# Nanobody design review: a Lactobacillaceae Ig-like domain-containing protein

The target is a bacterial Ig-like domain-containing protein from Lactobacillaceae.

Target sequence, possibly a single domain of the protein: MASQASIDTKDSTLVAGPSTTWKVADNFVSATDEAGSALKLSDITVSGTVDPTKAGRYEVTYSYTDAAGNAVTKTATITVVASQASIDTKDST

Starting nanobody, numbered sequentially like the target: QVQLQESGGGLVQPGGSLRLSCAASGSPVSDYYVGWYRQPPGKQREWVATIYRDGGTKYADSVKGRFAISRDNAKNTVYLQMNDLKPEDTAVYYCNADDYYYDSWGQGTQVTVSS

Co-folded model of the target and the binder:
Amino acid sequence: MASQASIDTKDSTLVAGPSTTWKVADNFVSATDEAGSALKLSDITVSGTVDPTKAGRYEVTYSYTDAAGNAVTKTATITVVASQASIDTKDST
Amino acid sequence: QVQLQESGGGLVQPGGSLRLSCAASGSPVSDYYVGWYRQPPGKQREWVATIYRDGGTKYADSVKGRFAISRDNAKNTVYLQMNDLKPEDTAVYYCNADDYYYDSWGQGTQVTVSS
Repeated sequence: MASQASIDTKDSTLVAGPSTTWKVADNFVSATDEAGSALKLSDITVSGTVDPTKAGRYEVTYSYTDAAGNAVTKTATITVVASQASIDTKDST
Repeated sequence: QVQLQESGGGLVQPGGSLRLSCAASGSPVSDYYVGWYRQPPGKQREWVATIYRDGGTKYADSVKGRFAISRDNAKNTVYLQMNDLKPEDTAVYYCNADDYYYDSWGQGTQVTVSS
């Protein structure tokens, strides 16, 4: 019995800002082909984009089609939240 | 772009251990999905182990429990600790780094397991 391919992703939250960045790799966790071997991110088709300067909910879809023509698709949600001016602080160390 | 250089291969007896190193330069290795692959004599290259950007790891069934992949960001280096080596582990081992846009490979290092 052959294994199905799989893709794992993660959702994330960003704070909107001119220095905030987003990359395709940020929401990808792992993927395996139908034989259980790891897939590289460059083997994955990615659709959707994130504007890290504009608050909103974004979706990015990662997909892979195996040798038999079966598609595996996984969607990650990226939430960009508005920055609170000078009164928004994170725990200091 | 990242440049990779493997080292640590050699001749070892069955049951022995080796640690391979994949030294990265030009970019932080932590920006990449890094994997080890091997090409046994007369066979196609096969996947061995992967370390993901979040530190998660995955292994081929043939090496689970014997091999361990790890990353040292301060040294910009990924390692493959190989324990309980068997003759079928004989291969040229390659390091690969992938960030979606670039797929970089090292030159390979030979591991030979023979008595």

All structures and changes in binding described here are computed predictions, and none has been confirmed by measurement.

## CDR2, CDR3 and their polar partners

The first candidate puts lysine in place of the nanobody's Arg53 and glycine in place of Asp98. Arg53 touches the target's Ala25 and forms a salt bridge with Asp26. Asp98 lies against the target's Lys40 and Ser42, hydrogen bonding to Ser42 and the backbone of Leu41 and Ser42. The candidate ranks far lower, with no reliable pose. Lysine keeps the charge but glycine removes the carboxylate, so the lost hydrogen bonds are a plausible cause.

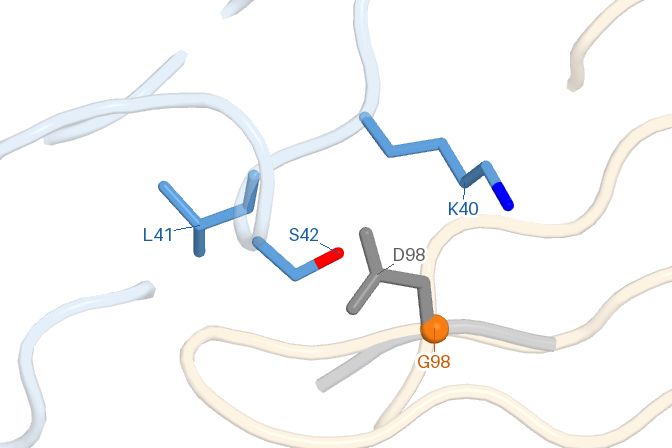
Glycine in place of Asp98, laid onto the earlier pose near the target's Lys40, Leu41 and Ser42, with the old side chain gray, the new residue orange and target residues blue. Only one of the repeated predictions is pictured each time, with dashes for its possible hydrogen bonds; some don't hold up in repeat predictions, and the text doesn't count them.

The next candidate has serine in place of Asp98 and glutamine in place of Tyr52, whose ring meets the target's Val29 and Ser30. Predicted binding is greatly reduced, and the placement is uncertain. Serine can hydrogen bond, but it may lack the reach and charge that suit aspartate to backbone amides.

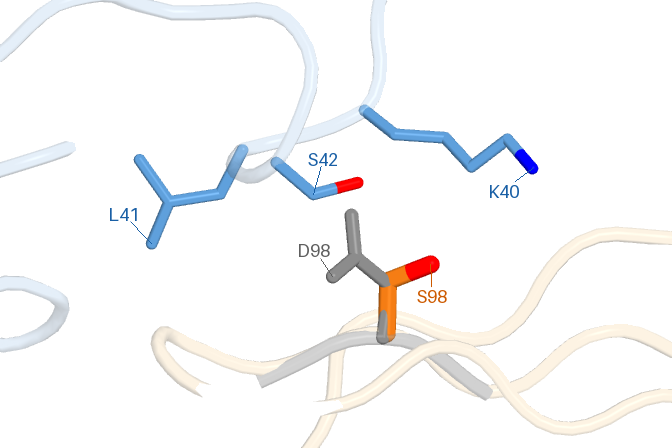
Serine in place of Asp98, laid onto the earlier pose beside the target's Lys40, Leu41 and Ser42.

Isoleucine in place of Tyr100 comes with serine in place of Asp103. Tyr100 rests on the target's Val24, Leu41 and Val46, and Asp103 forms a salt bridge with its Lys40. This pair is far inferior by the score and yields no dependable complex. Branched isoleucine may cover the hydrophobic patch less well than a flat ring, though the missing charge could also count.

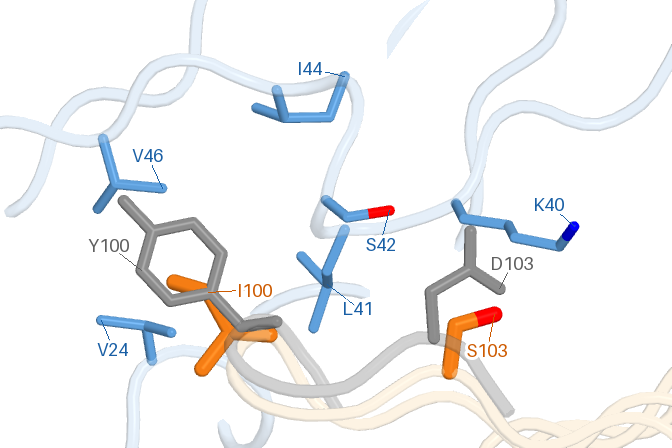
Isoleucine in place of Tyr100 and serine in place of Asp103, with the target's Val24, Lys40, Leu41 and Val46.

Tyrosine in place of Arg53 and proline in place of Tyr100 alter the partners of the target's Asp26 and its hydrophobic patch. The candidate is predicted to bind much worse, and its pose is unresolved. Tyrosine cannot form the salt bridge, and proline may distort CDR3.

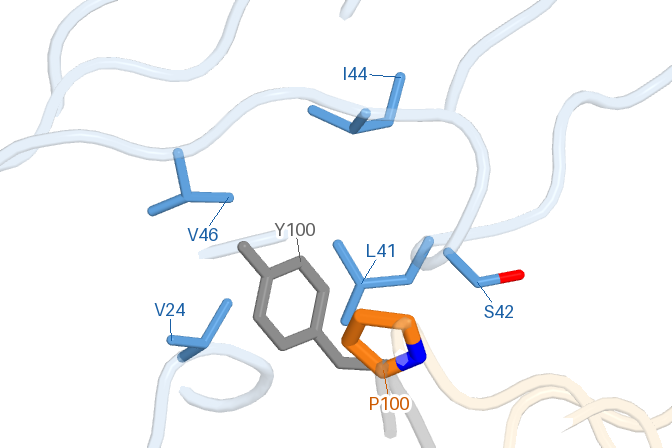
Proline in place of Tyr100, laid onto the earlier pose near the target's Val24, Leu41 and Val46.

Methionine in place of Tyr100, on the same patch, is paired with histidine in place of Lys58, which touches the target's Thr32. The result ranks far lower, without a credible pose. Hydrophobicity alone may be insufficient at position 100, but the histidine's share is unknown.

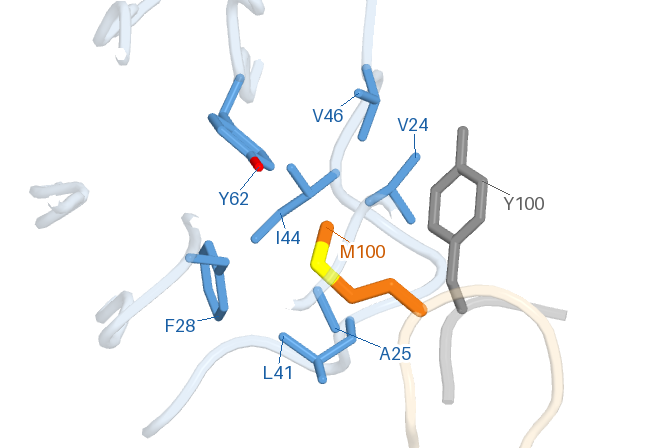
Methionine in place of Tyr100, with the target's Val24, Phe28, Leu41 and Val46.

Histidine goes in place of both Tyr52 and Arg53, the CDR2 residues facing the target's Val29 and Ser30 and its Ala25 and Asp26, respectively. Predicted binding is sharply reduced, and no placement is trustworthy. Short and mostly neutral, histidine is probably a weak partner for the target's Asp26.

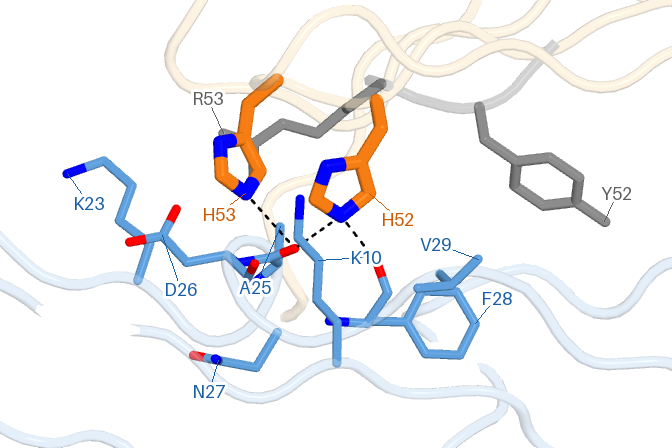
Histidine in place of Tyr52 and Arg53, near the target's Ala25, Asp26 and Val29.

Phenylalanine in place of Tyr52, beside the target's Val29 and Ser30, accompanies tyrosine in place of Asp98, the hydrogen-bond partner of its Leu41 and Ser42. By the score the candidate is far inferior, again with an uncertain pose. Tyrosine is the more drastic change and may crowd a site suited to a compact carboxylate.

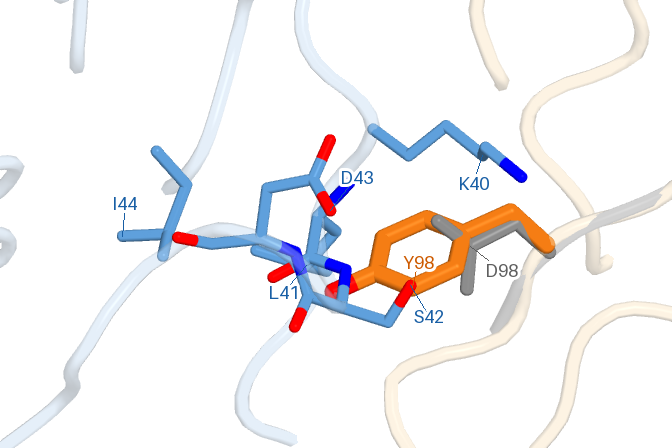
Tyrosine in place of Asp98, laid onto the earlier pose by the target's Lys40, Leu41 and Ser42.

## CDR1 and the surface around the target's Ala25

The next mutations are glutamate in place of Asp31 and asparagine in place of Tyr33. Asp31 has no consistent contact, while Tyr33 touches the target's Ala25, Phe28 and Leu41 and hydrogen bonds to the backbone of the first two. This candidate ranks far higher and becomes the working design.

Glu31 makes a backbone hydrogen bond to the target's Lys23. Asn33 keeps the contact and backbone bond with the target's Ala25 and adds a hydrogen bond to Asp26. The pose shifts, bringing the nanobody's Tyr37, Gln44 and Arg45 to the target's Ser37 and Ala38. Its Trp47 leaves those two residues, and its Tyr52 leaves the target's Ser30. The new polar contacts may help, but neither mutation can be credited alone.

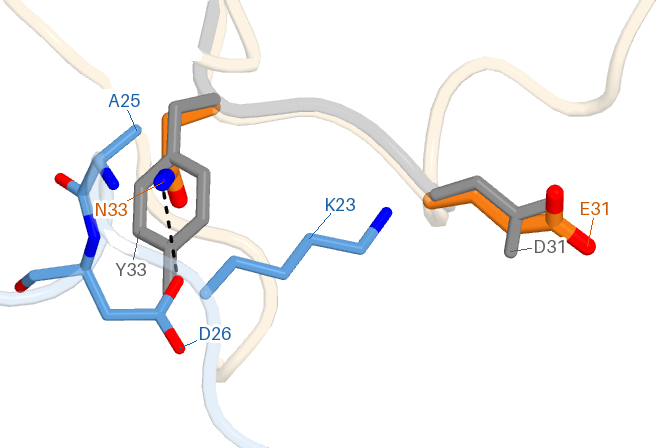
Asparagine in place of Tyr33 and glutamate in place of Asp31, with the old binder laid onto the new pose near the target's Lys23, Ala25 and Asp26.

Phenylalanine in place of Asn33, the partner of the target's Ala25 and Asp26, is combined with serine in place of Asp103, which now only grazes the target's Lys40 and Ser42. Predicted binding is improved, and this becomes the working design, carrying Glu31, Phe33 and Ser103.

Phe33 lies against the target's Ala25, Phe28 and Leu41, while Ser103 remains marginal. The pose moves again, restoring the Trp47 and Tyr52 contacts and releasing those of Glu31, Tyr37 and Gln44. A ring without a hydroxyl may cover this nonpolar surface with no polar group to satisfy, although the serine's effect is not separated.

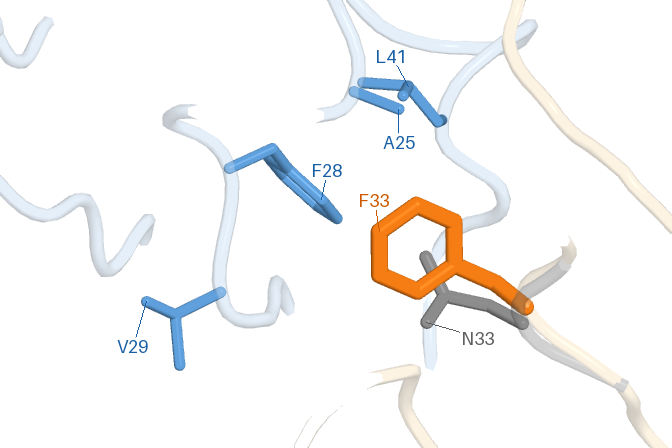
Phenylalanine in place of Asn33, with the old binder laid onto the new pose beside the target's Ala25, Phe28 and Leu41.

## CDR2 and the CDR3 tyrosines

Histidine in place of Arg53 is tried with tyrosine in place of Ser103, which skims the target's Lys40 and Ser42. Arg53 now hydrogen bonds to the backbone of the target's Ala25 as well as pairing with Asp26. The candidate is predicted to bind far worse and has no reliable pose. Histidine probably cannot sustain both interactions, and the added tyrosine may cause crowding.

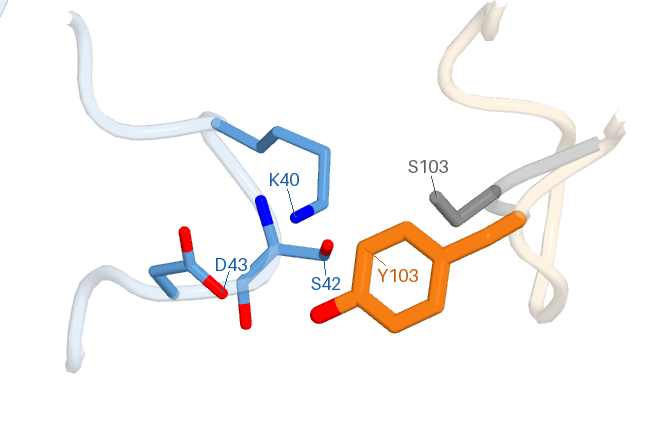
Tyrosine in place of Ser103, laid onto the earlier pose near the target's Lys40, Ser42 and Asp43.

Isoleucine in place of Thr50 comes with tryptophan in place of Tyr52. The old residues touch the target's Ala38 and Ser30, respectively. The pair ranks much lower. Ile50 still meets the target's Ala38, and Trp52 reaches both Val29 and Ser30, so the contacts do not explain the drop.

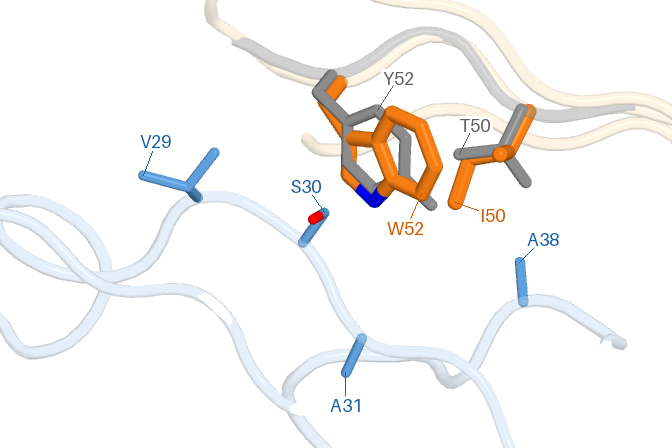
Tryptophan in place of Tyr52 and isoleucine in place of Thr50, with the target's Val29, Ser30, Ala31 and Ala38.

Phenylalanine in place of Asp54, which brushes the target's Val29, joins glutamine in place of Tyr100 on its Val24, Leu41 and Val46. Predicted binding is greatly reduced. Phe54 touches the target's Lys10 and Val29, and Tyr52 gains a hydrogen bond to the backbone of its Ala31. However, Gln100 misses the target's Val46, and neighboring Tyr101 loses its contact and backbone hydrogen bond with the target's Val24. The CDR3 losses probably outweigh the CDR2 gains.

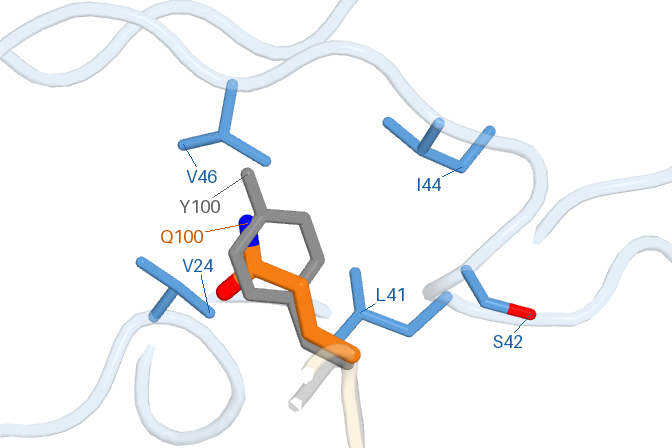
Glutamine in place of Tyr100, with the target's Val24, Leu41 and Val46.

Glutamine in place of Arg53, the partner of the target's Ala25 and Asp26, is paired with phenylalanine in place of Tyr100 on the hydrophobic patch. The candidate is far inferior by the score, and its placement is unclear. Since the ring survives, the lost charge is the readier explanation, though the tyrosine hydroxyl may matter too.

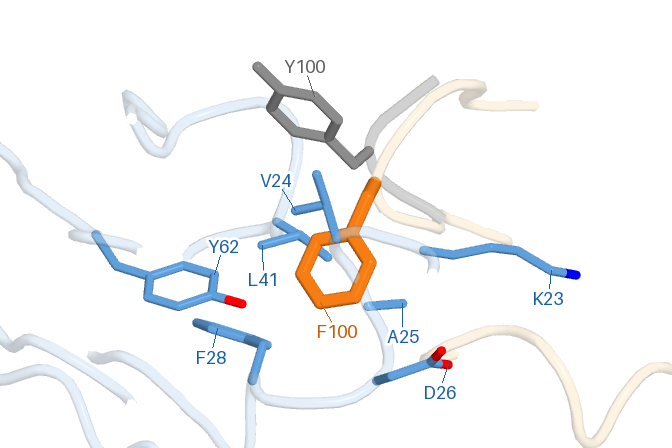
Phenylalanine in place of Tyr100, laid onto the earlier pose near the target's Val24, Phe28 and Leu41.

Glutamine in place of Arg53 appears again, now with phenylalanine in place of Tyr52, next to the target's Ser30. This combination also ranks far lower and gives no dependable pose. Both glutamine candidates otherwise lose only a hydroxyl, which points toward the salt bridge with the target's Asp26 without proving its role.

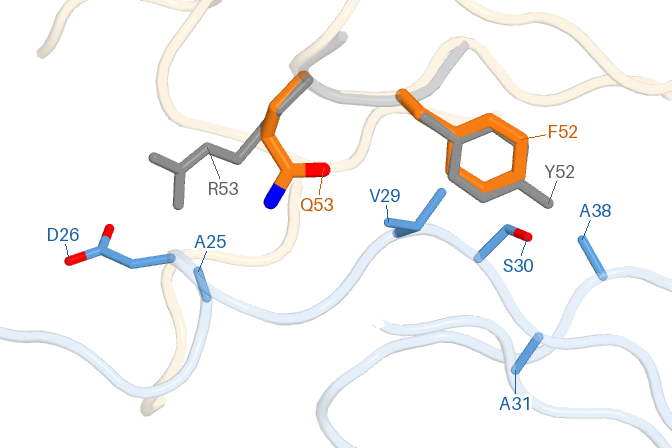
Phenylalanine in place of Tyr52 and glutamine in place of Arg53, laid onto the earlier pose by the target's Ala25, Asp26, Val29 and Ser30.

Glycine in place of Lys58 and valine in place of Tyr101 change the residues touching the target's Thr32 and Val24, respectively. The nanobody is predicted to bind much worse, with its pose unresolved. Glycine leaves no side chain for the contact, and valine cannot offer tyrosine's hydroxyl to the target backbone. Either loss could be responsible.

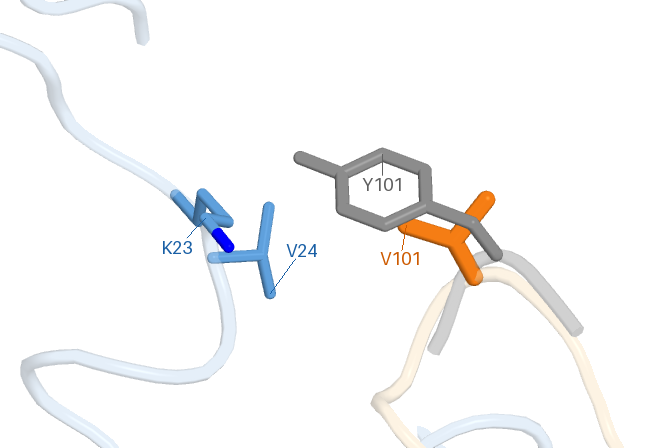
Valine in place of Tyr101, laid onto the earlier pose beside the target's Lys23 and Val24.

Methionine in place of Thr50, against the target's Ala38, accompanies threonine in place of Arg53, against its Ala25 and Asp26. Predicted binding is sharply reduced. Met50 touches the target's Ala38 and Lys40, but Thr53 only grazes Ala25, and Tyr101 lets go of the target's Val24. The extra contact apparently cannot make up for the lost salt bridge and hydrogen bonds.

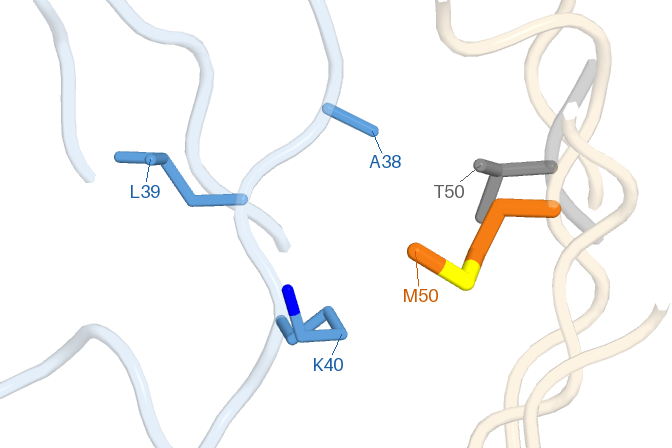
Methionine in place of Thr50, with the target's Ala38, Leu39 and Lys40.

Phenylalanine in place of Tyr52, by the target's Ser30, is combined with serine in place of Tyr100 on the hydrophobic patch. The result ranks far lower. Phe52 meets the target's Val29 and Ser30, while Ser100 keeps Val24 and Leu41 but falls short of Val46. Tyr101 again loses the target's Val24, suggesting that Tyr100 may also help position its neighbor.

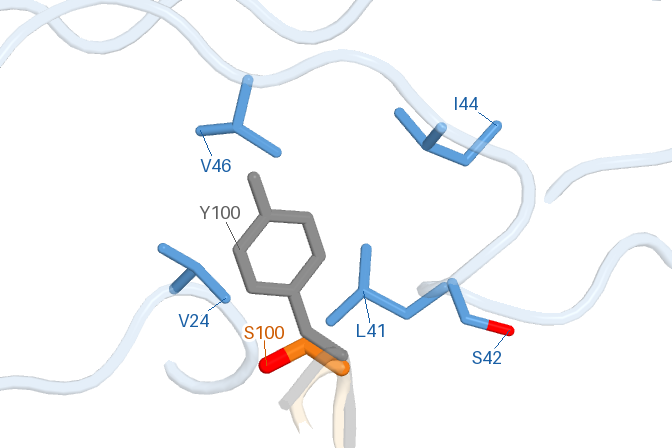
Serine in place of Tyr100, with the target's Val24, Leu41 and Val46.

Aspartate in place of Glu31, which has no persistent contact, comes with arginine in place of Tyr52, beside the target's Ser30. By the score this is far inferior, and no pose is credible. A flexible cation may suit that uncharged strand poorly, but the reversion at position 31 could contribute.

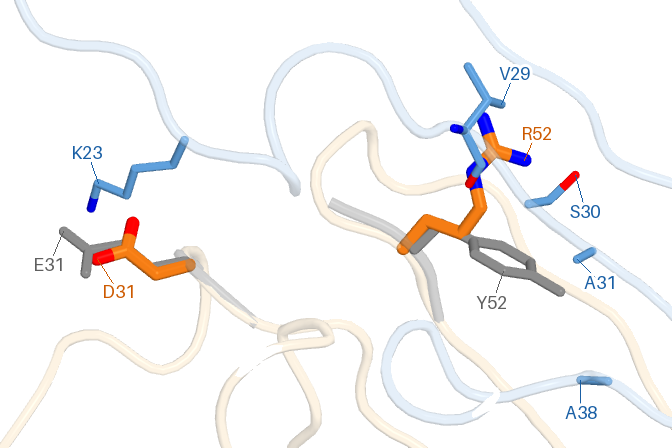
Arginine in place of Tyr52 and aspartate in place of Glu31, laid onto the earlier pose near the target's Lys23, Val29 and Ser30.

Tyrosine in place of Asp98 and glutamate in place of Tyr101 alter the hydrogen-bond partners of the target's Leu41 and Ser42 and of its Val24. The candidate is predicted to bind far worse, with no reliable placement. The pair probably disrupts backbone bonding at both sites and puts a charge beside a nonpolar side chain.

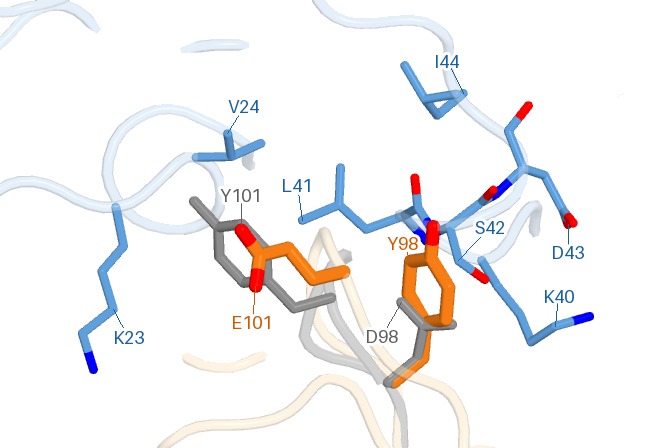
Tyrosine in place of Asp98 and glutamate in place of Tyr101, laid onto the earlier pose by the target's Val24, Lys40, Leu41 and Ser42.

## What the target asks of a binder

The best design carries glutamate in place of Asp31, phenylalanine in place of Tyr33 and serine in place of Asp103. It ranks far higher than the start, and its interface is modelled with confidence.

Final sequence: QVQLQESGGGLVQPGGSLRLSCAASGSPVSEYFVGWYRQPPGKQREWVATIYRDGGTKYADSVKGRFAISRDNAKNTVYLQMNDLKPEDTAVYYCNADDYYYSSWGQGTQVTVSS

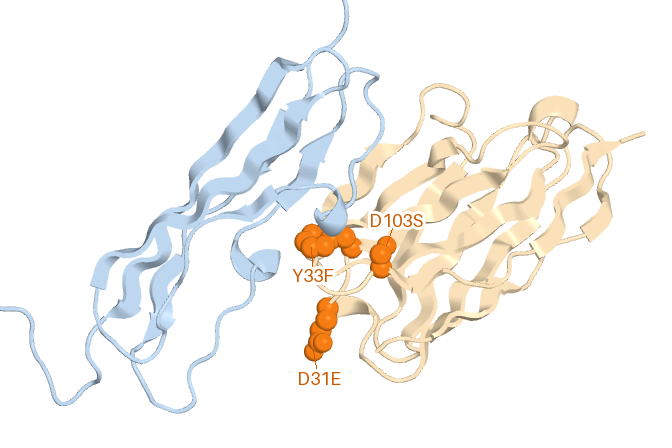
The whole final complex, with the target pale blue, the nanobody pale orange and side chains that differ from the start as orange spheres.

The predictions favor aromatic cover for the target's nonpolar surface: Phe33 over Ala25, Phe28 and Leu41, Tyr100 across Val24, Leu41 and Val46, and Tyr101 on Val24 and its backbone. They also favor two charged anchors in the nanobody. Long, positive Arg53 engages the target's Asp26 and Ala25 backbone, and compact, negative Asp98 bonds to its Leu41 backbone and Ser42.

Around these, the nanobody's Trp47 and Thr50 meet the target's Ser37–Ala38 loop, while Tyr52 and Lys58 touch its Ser30 and Thr32. Position 103 need not be acidic. Glu31 belongs to both improved designs, though it has no steady contact in the final one.

The predictions argue against replacing either anchor, removing the CDR3 rings, or adding bulk at positions 50, 52 and 54 merely to gain contacts. Every candidate changes two residues, so these preferences are inferred from pairs. Among the positions explored, the CDR1 sites 31 and 33 appear most open to change.